Engineer: The binder, a nanobody, covers a surface of lumazine-binding protein from Pseudomonadota made of a helix rich in charged residues, neighbouring strands and their loops.

The target sequence is: MAQAENAPSNPQVTSNKTVSKSTYVEDYQAITEVLNKYIEGCKQAKSSIMKSAFNEHATMYSVGADGKLAGGAIPILFEGIDKDFRPSPDAQAAITRIEIVGNAASARIDANAMSGIAFTDFFHLLKVEGKWTVVSKIFQTHPAP

The starting binder is: QVQLQESGGGLVQPGGSLRLSCAASGFISSFAFVEWVRQAPEKGLEWVSTILLFNGYAYYKESVKGRFTVSRDNAKNTLYLQMNSLKPEDAAQYYCATFTRDDDGELKDYRGQGTQVTVSS

The predicted pose of the binder on its target:
């Protein structure tokens, strides 16, 4: 039987469809490990624990109470962690969402009592040369509980 | 080194208002948390509010929400605690404090001398 031709009705054929179920689980686990370095660095107030989770070109931004953009290159996070964070062994933090498409991912972390403050972080990650790394963080601080 | 100096305390009647100032000298990093804390004679040190200098968001003890507001004057490196609808239980010595590392890398509490708030009729 000859196959009916619907050309060119479907240009999307293959891209990320080659990602297997086992590759997704491996990527999910690798992203989880990256994000846990960030969480632990926050809890211990030591940027050395979290630095390898971030790409050297990564950024961090939020919108201030005055409505203006605050942030810049990721070293501002590391300096703040090392200079101003208090160790918070009892902080609550969870990775509450991870979405993966090929070599790109987004994630959400929710944290309470992290150096006395509550945060929601949104992360974008890329798999660069086989390694997942954070390239962007944006966040919102919350009223204290 | 950071140095903090509180001012603006005084005597006020119940229902009155005061604005406390916390003047900082030296550099406070963008991720610093600055707190207002208070101490009444029969109580230990009590947290009142926190402001994150990175983005200006502030947090309050429940009993002062809606009555107290923290703000920042970036040009003067000064923080304010606006206290409205003052009650006798708000009477205390008020301090601003920050927690940051010194030049030797040691984590330190920096706190001013405090300013007294007295609420009486």
């Amino acid at each position: 039987m000859a196959q009916a031709e619907n050309a060119p009705s479907n240009p999307q054929v293959t891209s990320n469809k080659t990602v297997s179920k086992s590759t997704y689980v491996e990527d999910y686990q690798a992203i989880t490990e990256v994000l846990n370095k960030y969480i632990e660095g926050c809890k211990q107030a030591k940027s050395s624990i979290m630095k390898s989770a971030f790409n050297e070109h990564a950024t961090m931004y939020s919108v201030g109470a005055d409505g203006k953009l605050a942030g810049g290159a990721i070293p501002i996070l590391f300096e703040g962690i090392d200079k101003d964070f208090r160790p918070s062994p009892d902080a609550q933090a969870a990775i509450t969402r991870i979405e993966i498409v090929g070599n790109a991912a987004s994630a959400r972390i929710d944290a309470n009592a992290m150096s006395g403050i509550a945060f929601t972080d949104f992360f974008h990650l890329l798999k660069v040369e086989g390694k997942w790394t954070v390239v962007s963080k944006i966040f919102q601080t919350h009223p204290a509980p | 080194q950071v140095q903090l100096q509180e001012s603006g305390g005084g005597l006020v009647q119940p229902g009155g208002s005061l604005r406390l100032s916390c003047a900082a000298s030296g550099f406070i990093s963008s991720f610093a948390f600055v707190e207002w804390v208070r101490q009444a004679p029969e109580k230990g040190l009590e947290w009142v509010s926190t402001i994150l200098l990175f983005n200006g968001y502030a947090y309050y003890k429940e009993s002062v929400k809606g009555r107290f507001t923290v703000s920042r004057d970036n040009a003067k490196n000064t923080l304010y605690l606006q206290m409205n609808s003052l009650k006798p239980e708000d009477a205390a010595q008020y301090y601003c404090a920050t927690f940051t590392r010194d030049d030797d890398g040691e984590l330190k509490d920096y706190r001013g001398q405090g300013t007294q708030v007295t609420v009486s009729s």

Analyst: Structures and outcomes here are all computed, and none is measured. Numbering runs sequentially along each chain, with no antibody scheme.

Engineer: Does R101K, in the binder's CDR3, enhance binding?

Analyst: No, predicted binding is about the same, so the start remains the current lead. Lysine keeps the positive charge and, like arginine, hydrogen-bonds to the backbone of target D82 and K83, which probably explains the tie.

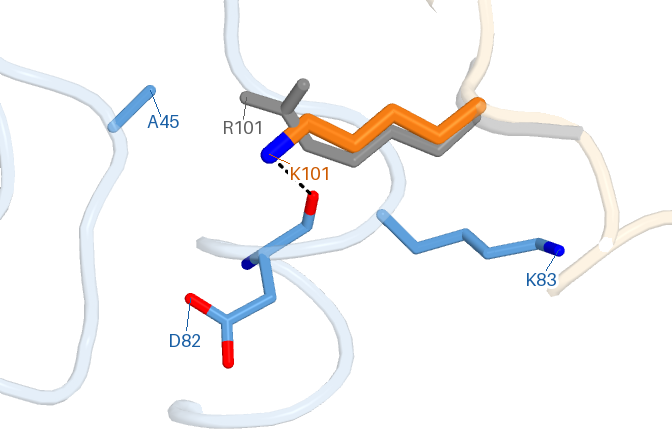
R101K near target A45, D82 and K83, with the old side chain gray, the new one orange and target residues blue. Here and below, any dashes link polar atoms that lie close in one sampled model; only those that persist from model to model count as bonds in the text.

Engineer: Is binding worse or better with I28T+N55D+G56Q?

Analyst: Better, by prediction, and this becomes the current lead. In CDR2, D55 keeps the backbone bond to target A65 and adds a hydrogen bond to target T141, while Q56 reaches target D66 with an amide that glycine lacks. T28 in CDR1 only grazes the target, and binder E35 loses its salt bridge to target R86. The new bonds plausibly help, but no single mutation can take the credit.

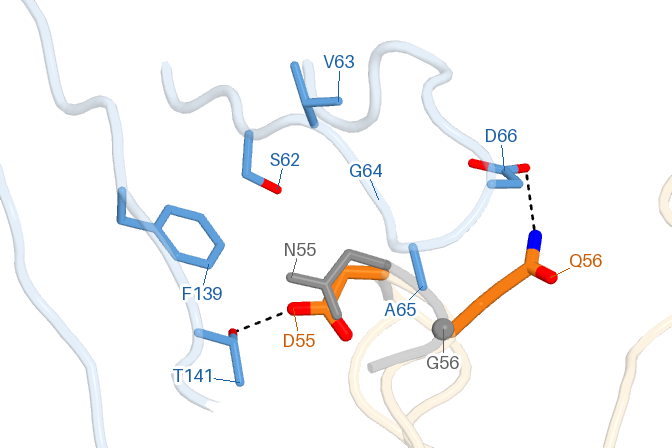
N55D and G56Q near target A65, D66 and T141.

Engineer: Were the binder to carry L52S+F99E+R101N, how would it fare?

Analyst: Likely far worse than the current lead, with no reliable bound structure. In the lead, F99 rests against target R86, R101 bonds to the target helix, and L52 in CDR2 brushes target I117. Any of the replacements could be responsible.

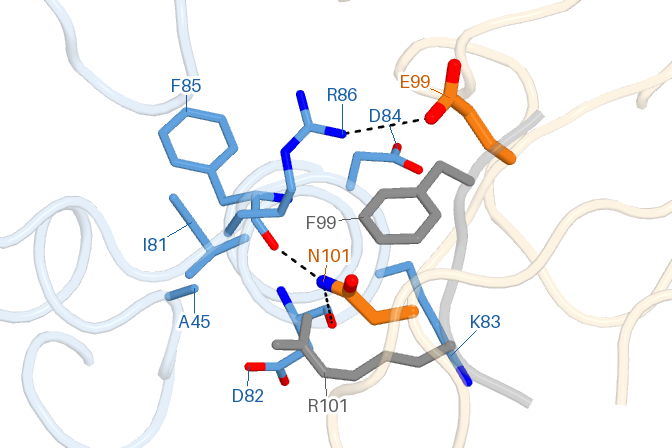
R101N and F99E near target D82, K83 and R86.

Engineer: True or false: A32P+Y57N makes a weaker binder.

Analyst: True, it is predicted to be much weaker, and its placement is uncertain. Binder A32 bonds through its backbone to target D84, and proline has no amide hydrogen to donate. Y57N removes a CDR2 ring lying against target G64, A65 and T141. Either loss could matter.

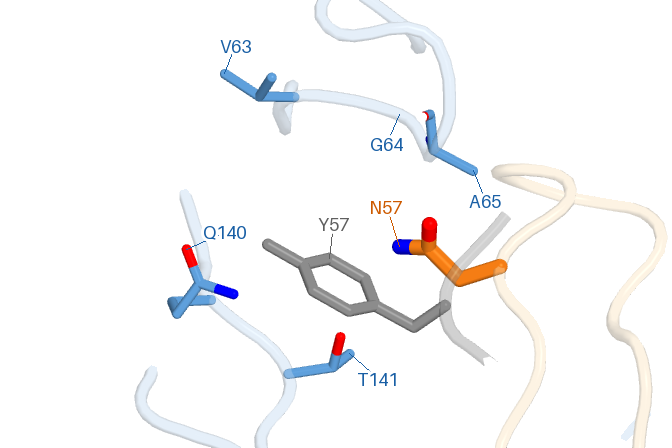
Y57N near target G64, A65, Q140 and T141.

Engineer: Is Q56K bad news for binding?

Analyst: Yes, very bad news in the prediction, which finds no dependable pose. Binder Q56 hydrogen-bonds to target D66. Lysine might seem a natural partner for that acid, so the contacts do not explain the drop.

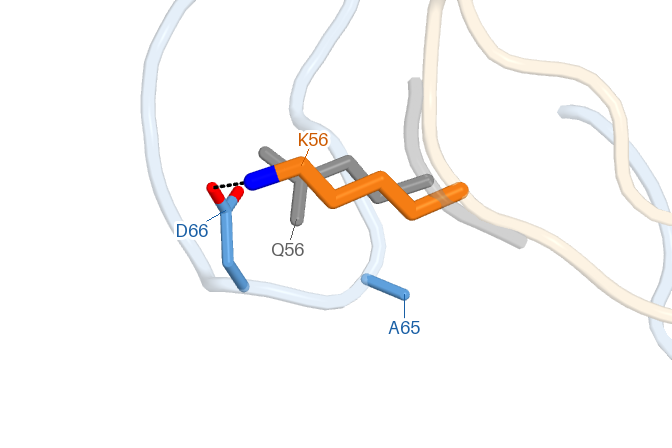
Q56K near target A65 and D66.

Engineer: R101L+L107Y: good idea or bad idea?

Analyst: Bad idea; predicted binding drops sharply, leaving no clear docking position. Leucine cannot make the side-chain hydrogen bond from binder R101 to target D82's backbone. Tyrosine also adds bulk where CDR3's L107 skims target K83 and R86, so the blame stays unassigned.

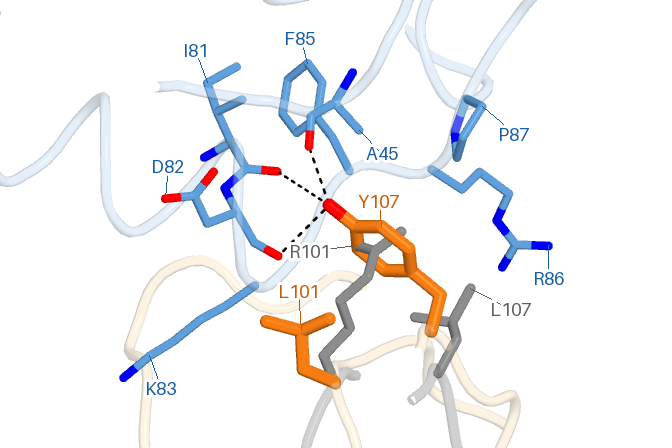
R101L and L107Y near target D82, K83 and R86.

Engineer: Does F99T enhance binding?

Analyst: Yes, predicted binding improves, and T99 joins the current lead. The phenylalanine lies against target R86, whereas threonine only brushes target D84 and R86. No new bond explains the gain, though a smaller, polar residue may suit this charged patch.

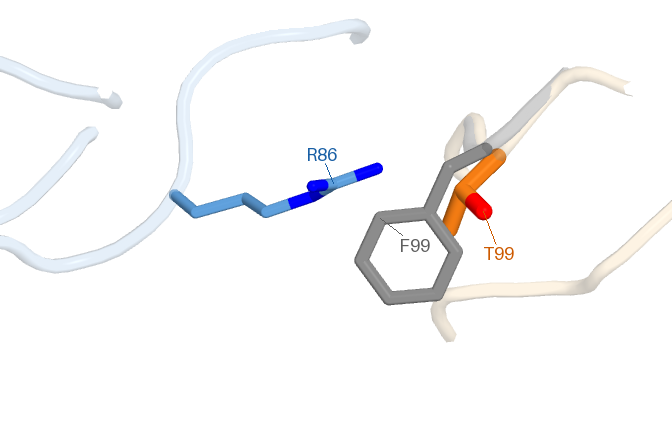
F99T near target R86.

Engineer: Is binding worse or better with Y57N alone?

Analyst: Far worse, as modelled. Asparagine hydrogen-bonds to target T141 but gives up tyrosine's packing against target G64, A65 and T141 and its bond to target Q140. Binder Q56 also loses target D66. The ring seems both to cover this surface and to steady its neighbour.

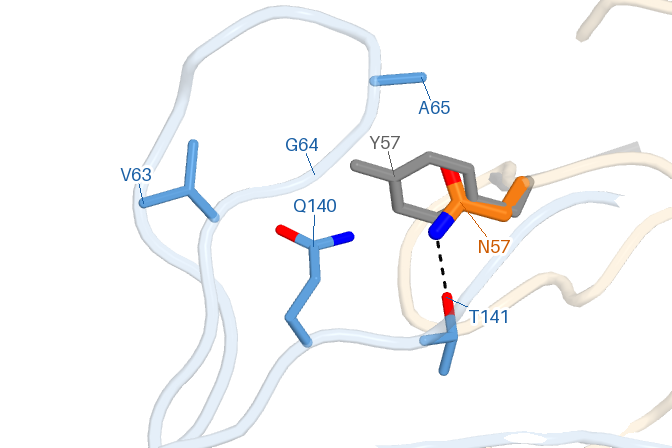
Y57N near target G64, A65, Q140 and T141.

Engineer: How would the binder fare with F31R+F54I?

Analyst: Likely far worse than the current lead, with no settled pose. Binder F31 covers target M60, L77, G80 and F85, while binder F54 covers target M60, A70, G71, I76 and F139. This largely nonpolar surface probably suits rings better than a charge or a smaller branched chain, though the two effects are not separated.

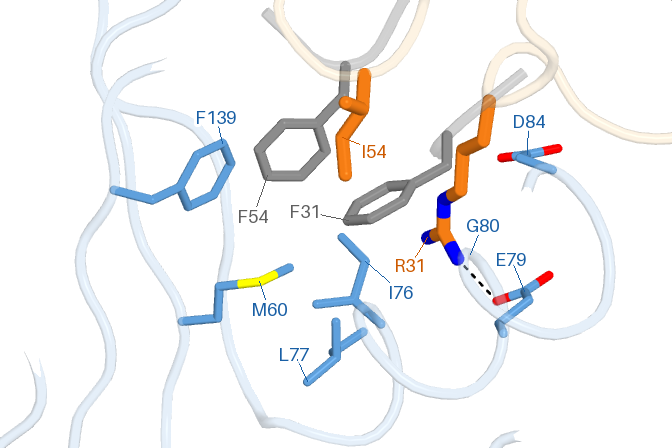
F31R and F54I near target M60, I76, L77 and F139.

Engineer: True or false: F31D+F54I+R101W weakens binding.

Analyst: True, predicted binding falls steeply, and no trustworthy complex emerges. The same rings go, this time with an acid facing the nonpolar patch. The binder also gives up the arginine that bonds to the backbone of target D82 and F85, so several causes are possible.

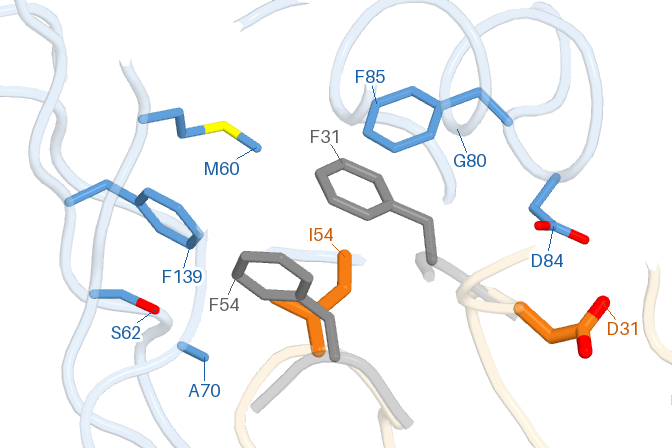
F54I and F31D, laid onto the earlier design's pose, near target M60, F85 and F139.

Engineer: Is A32N+D103W bad news?

Analyst: Yes, computed binding is much worse. Binder N32 keeps its backbone bond to target D84 and adds a side-chain bond. However, W103 in CDR3 forfeits aspartate's salt bridge to target K83, and binder R101 loses its bond to target F85. The losses may outweigh the gains, but neither mutation is isolated.

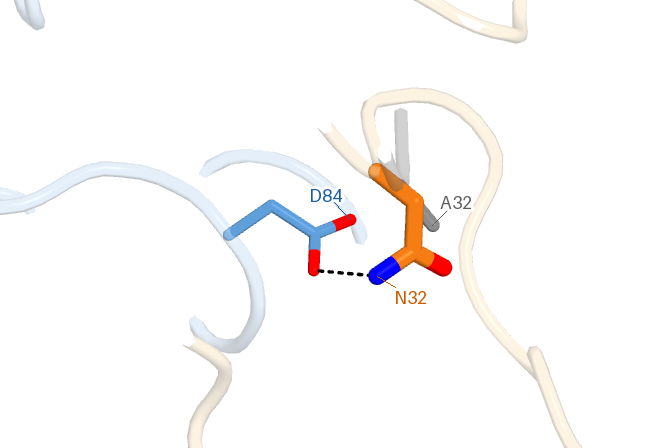
A32N near target D84.

Engineer: D55N+Y57N: good or bad idea?

Analyst: Bad idea; expected binding drops a long way. Binder N55 bonds to target S62, and binder N57 to target A65 and T141, yet the tyrosine's packing and the link from binder Q56 to target D66 disappear. Y57N is already damaging alone, so this says little about D55N.

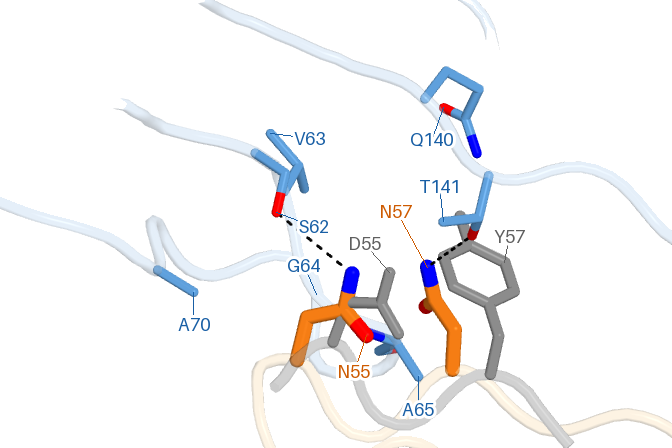
D55N and Y57N near target S62, A65 and T141.

Engineer: Does S29G+L52F enhance binding?

Analyst: Yes, predicted binding improves, and both enter the current lead. G29 gives up serine's bond to target D84, but binder T28 now bonds to target K83, and binder S30 to target I76's backbone. F52 packs against target I117, as leucine does. Glycine may let CDR1 settle differently, or the ring may fill space better.

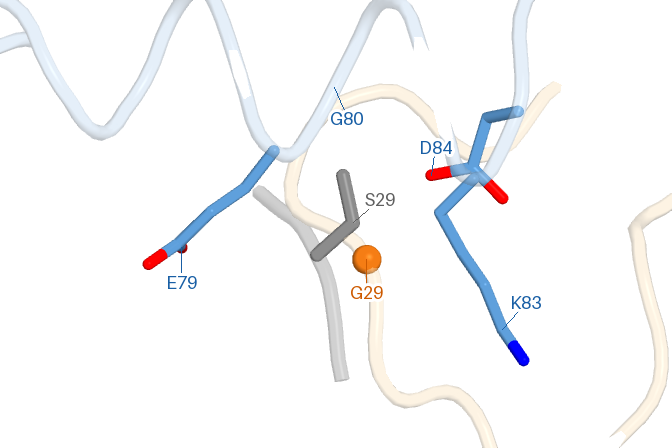
S29G near target E79, G80, K83 and D84.

Engineer: Is binding worse or better with F52T?

Analyst: Far worse in the prediction, without a credible pose. Leucine and phenylalanine both reach target I117, so threonine is probably too short or too polar for that contact.

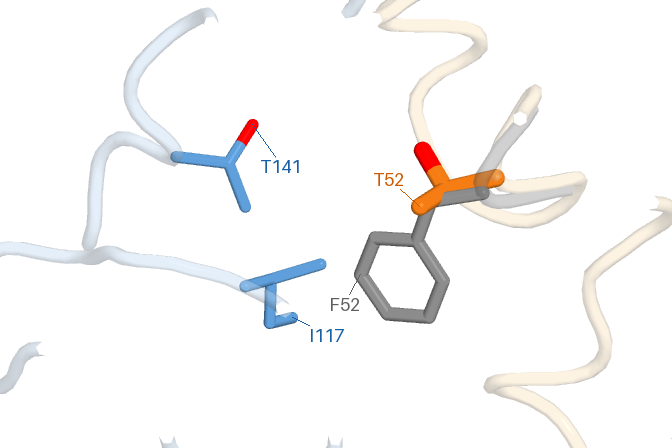
F52T near target I117 and T141.

Engineer: Were the binder to carry F31L+D55L, how would it fare?

Analyst: Likely far worse than the current lead, with its position unresolved. L31 stays hydrophobic but lacks the ring that covers target M60, L77 and F85. L55 cannot reproduce aspartate's side-chain bond to target T141. Either change might account for the fall.

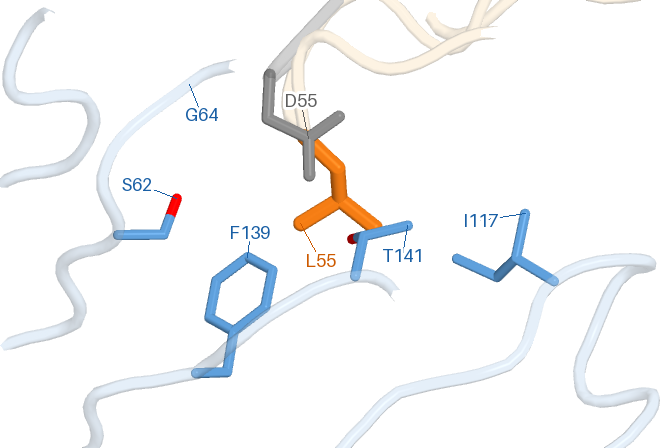
D55L, laid onto the earlier design's pose, near target S62, G64 and T141.

Engineer: True or false: T99D+R101W+D102Y makes a weaker binder.

Analyst: True, far weaker by prediction, with no reliable fit. In the lead, T99 rests against target R86, R101 bonds to the backbone around the target helix's end, and D102 grazes target K83. An acid near target R86 looks attractive, but any benefit is hidden by the combined change to CDR3.

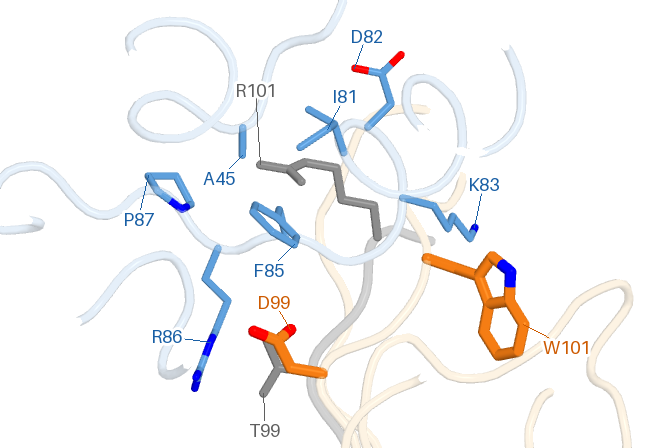
R101W and T99D, laid onto the earlier design's pose, near target D82, K83 and R86.

Engineer: Is Y59K bad news?

Analyst: Yes, predicted binding is worse, though less drastically. In CDR2, Y59 lies against target I117, T141 and A144 and bonds to target H142's backbone. Lysine retains only the target A144 contact and adds a bond to target G116's backbone, apparently too little to replace a broad ring.

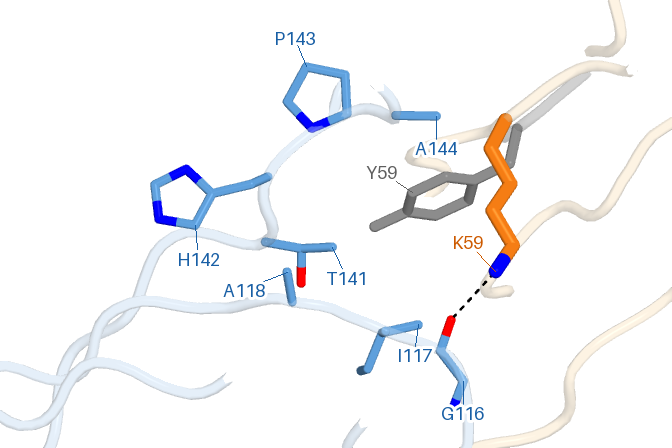
Y59K near target G116, I117, H142 and A144.

Engineer: D55V: good idea or bad idea?

Analyst: Bad idea; modelled binding drops heavily, with no convincing pose. Binder D55 bonds to target A65 and T141. Asparagine also supports the backbone bond to target A65, so this site probably prefers a small polar residue to branched, nonpolar valine.

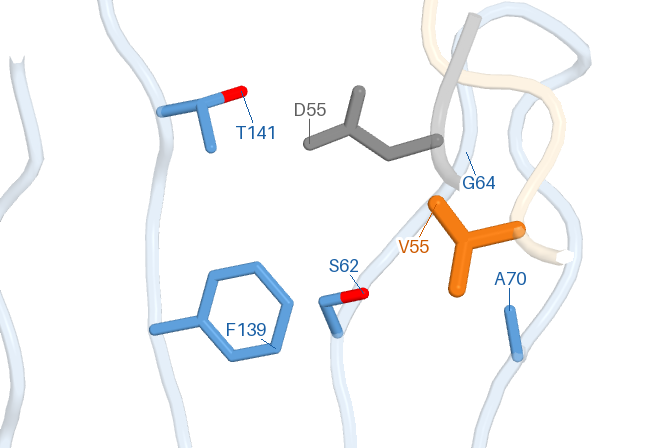
D55V near target S62, G64 and T141.

Engineer: Which design is best overall?

Analyst: The one carrying I28T+S29G+L52F+N55D+G56Q+F99T. It is predicted to bind far better than the start, with moderate confidence in its interface.

Its sequence is: QVQLQESGGGLVQPGGSLRLSCAASGFTGSFAFVEWVRQAPEKGLEWVSTIFLFDQYAYYKESVKGRFTVSRDNAKNTLYLQMNSLKPEDAAQYYCATTTRDDDGELKDYRGQGTQVTVSS

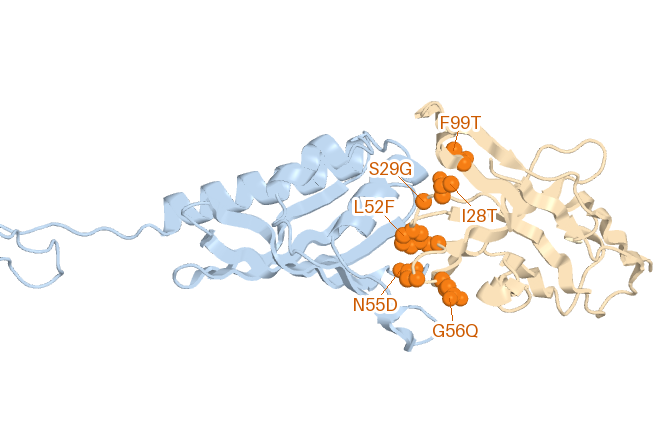
The whole final complex, with the target pale blue, the binder pale orange and side chains that differ from the start as orange spheres.

Engineer: What does this target want from a binder?

Analyst: The predictions favor broad aromatic contact: binder F31 and F54 on the nonpolar patch around target M60, a large hydrophobic residue at binder 52 against target I117, and binder Y57 and Y59 around target T141. Single mutations support positions 52, 57 and 59, while the case for 31 and 54 rests on contacts and combined changes.

They also favor polar partners, with binder D55 bonding to target T141 and binder Q56 to target D66. Around target D82 to R86, they favor binder A32's backbone bond, small polar T99 and T100, and arginine or lysine at binder 101.

In the binder, they argue against threonine at 52, valine at 55, lysine at 56 or 59, and asparagine at 57. Trading a well-packed tyrosine for a different hydrogen bond is predicted to cost binding at both 57 and 59.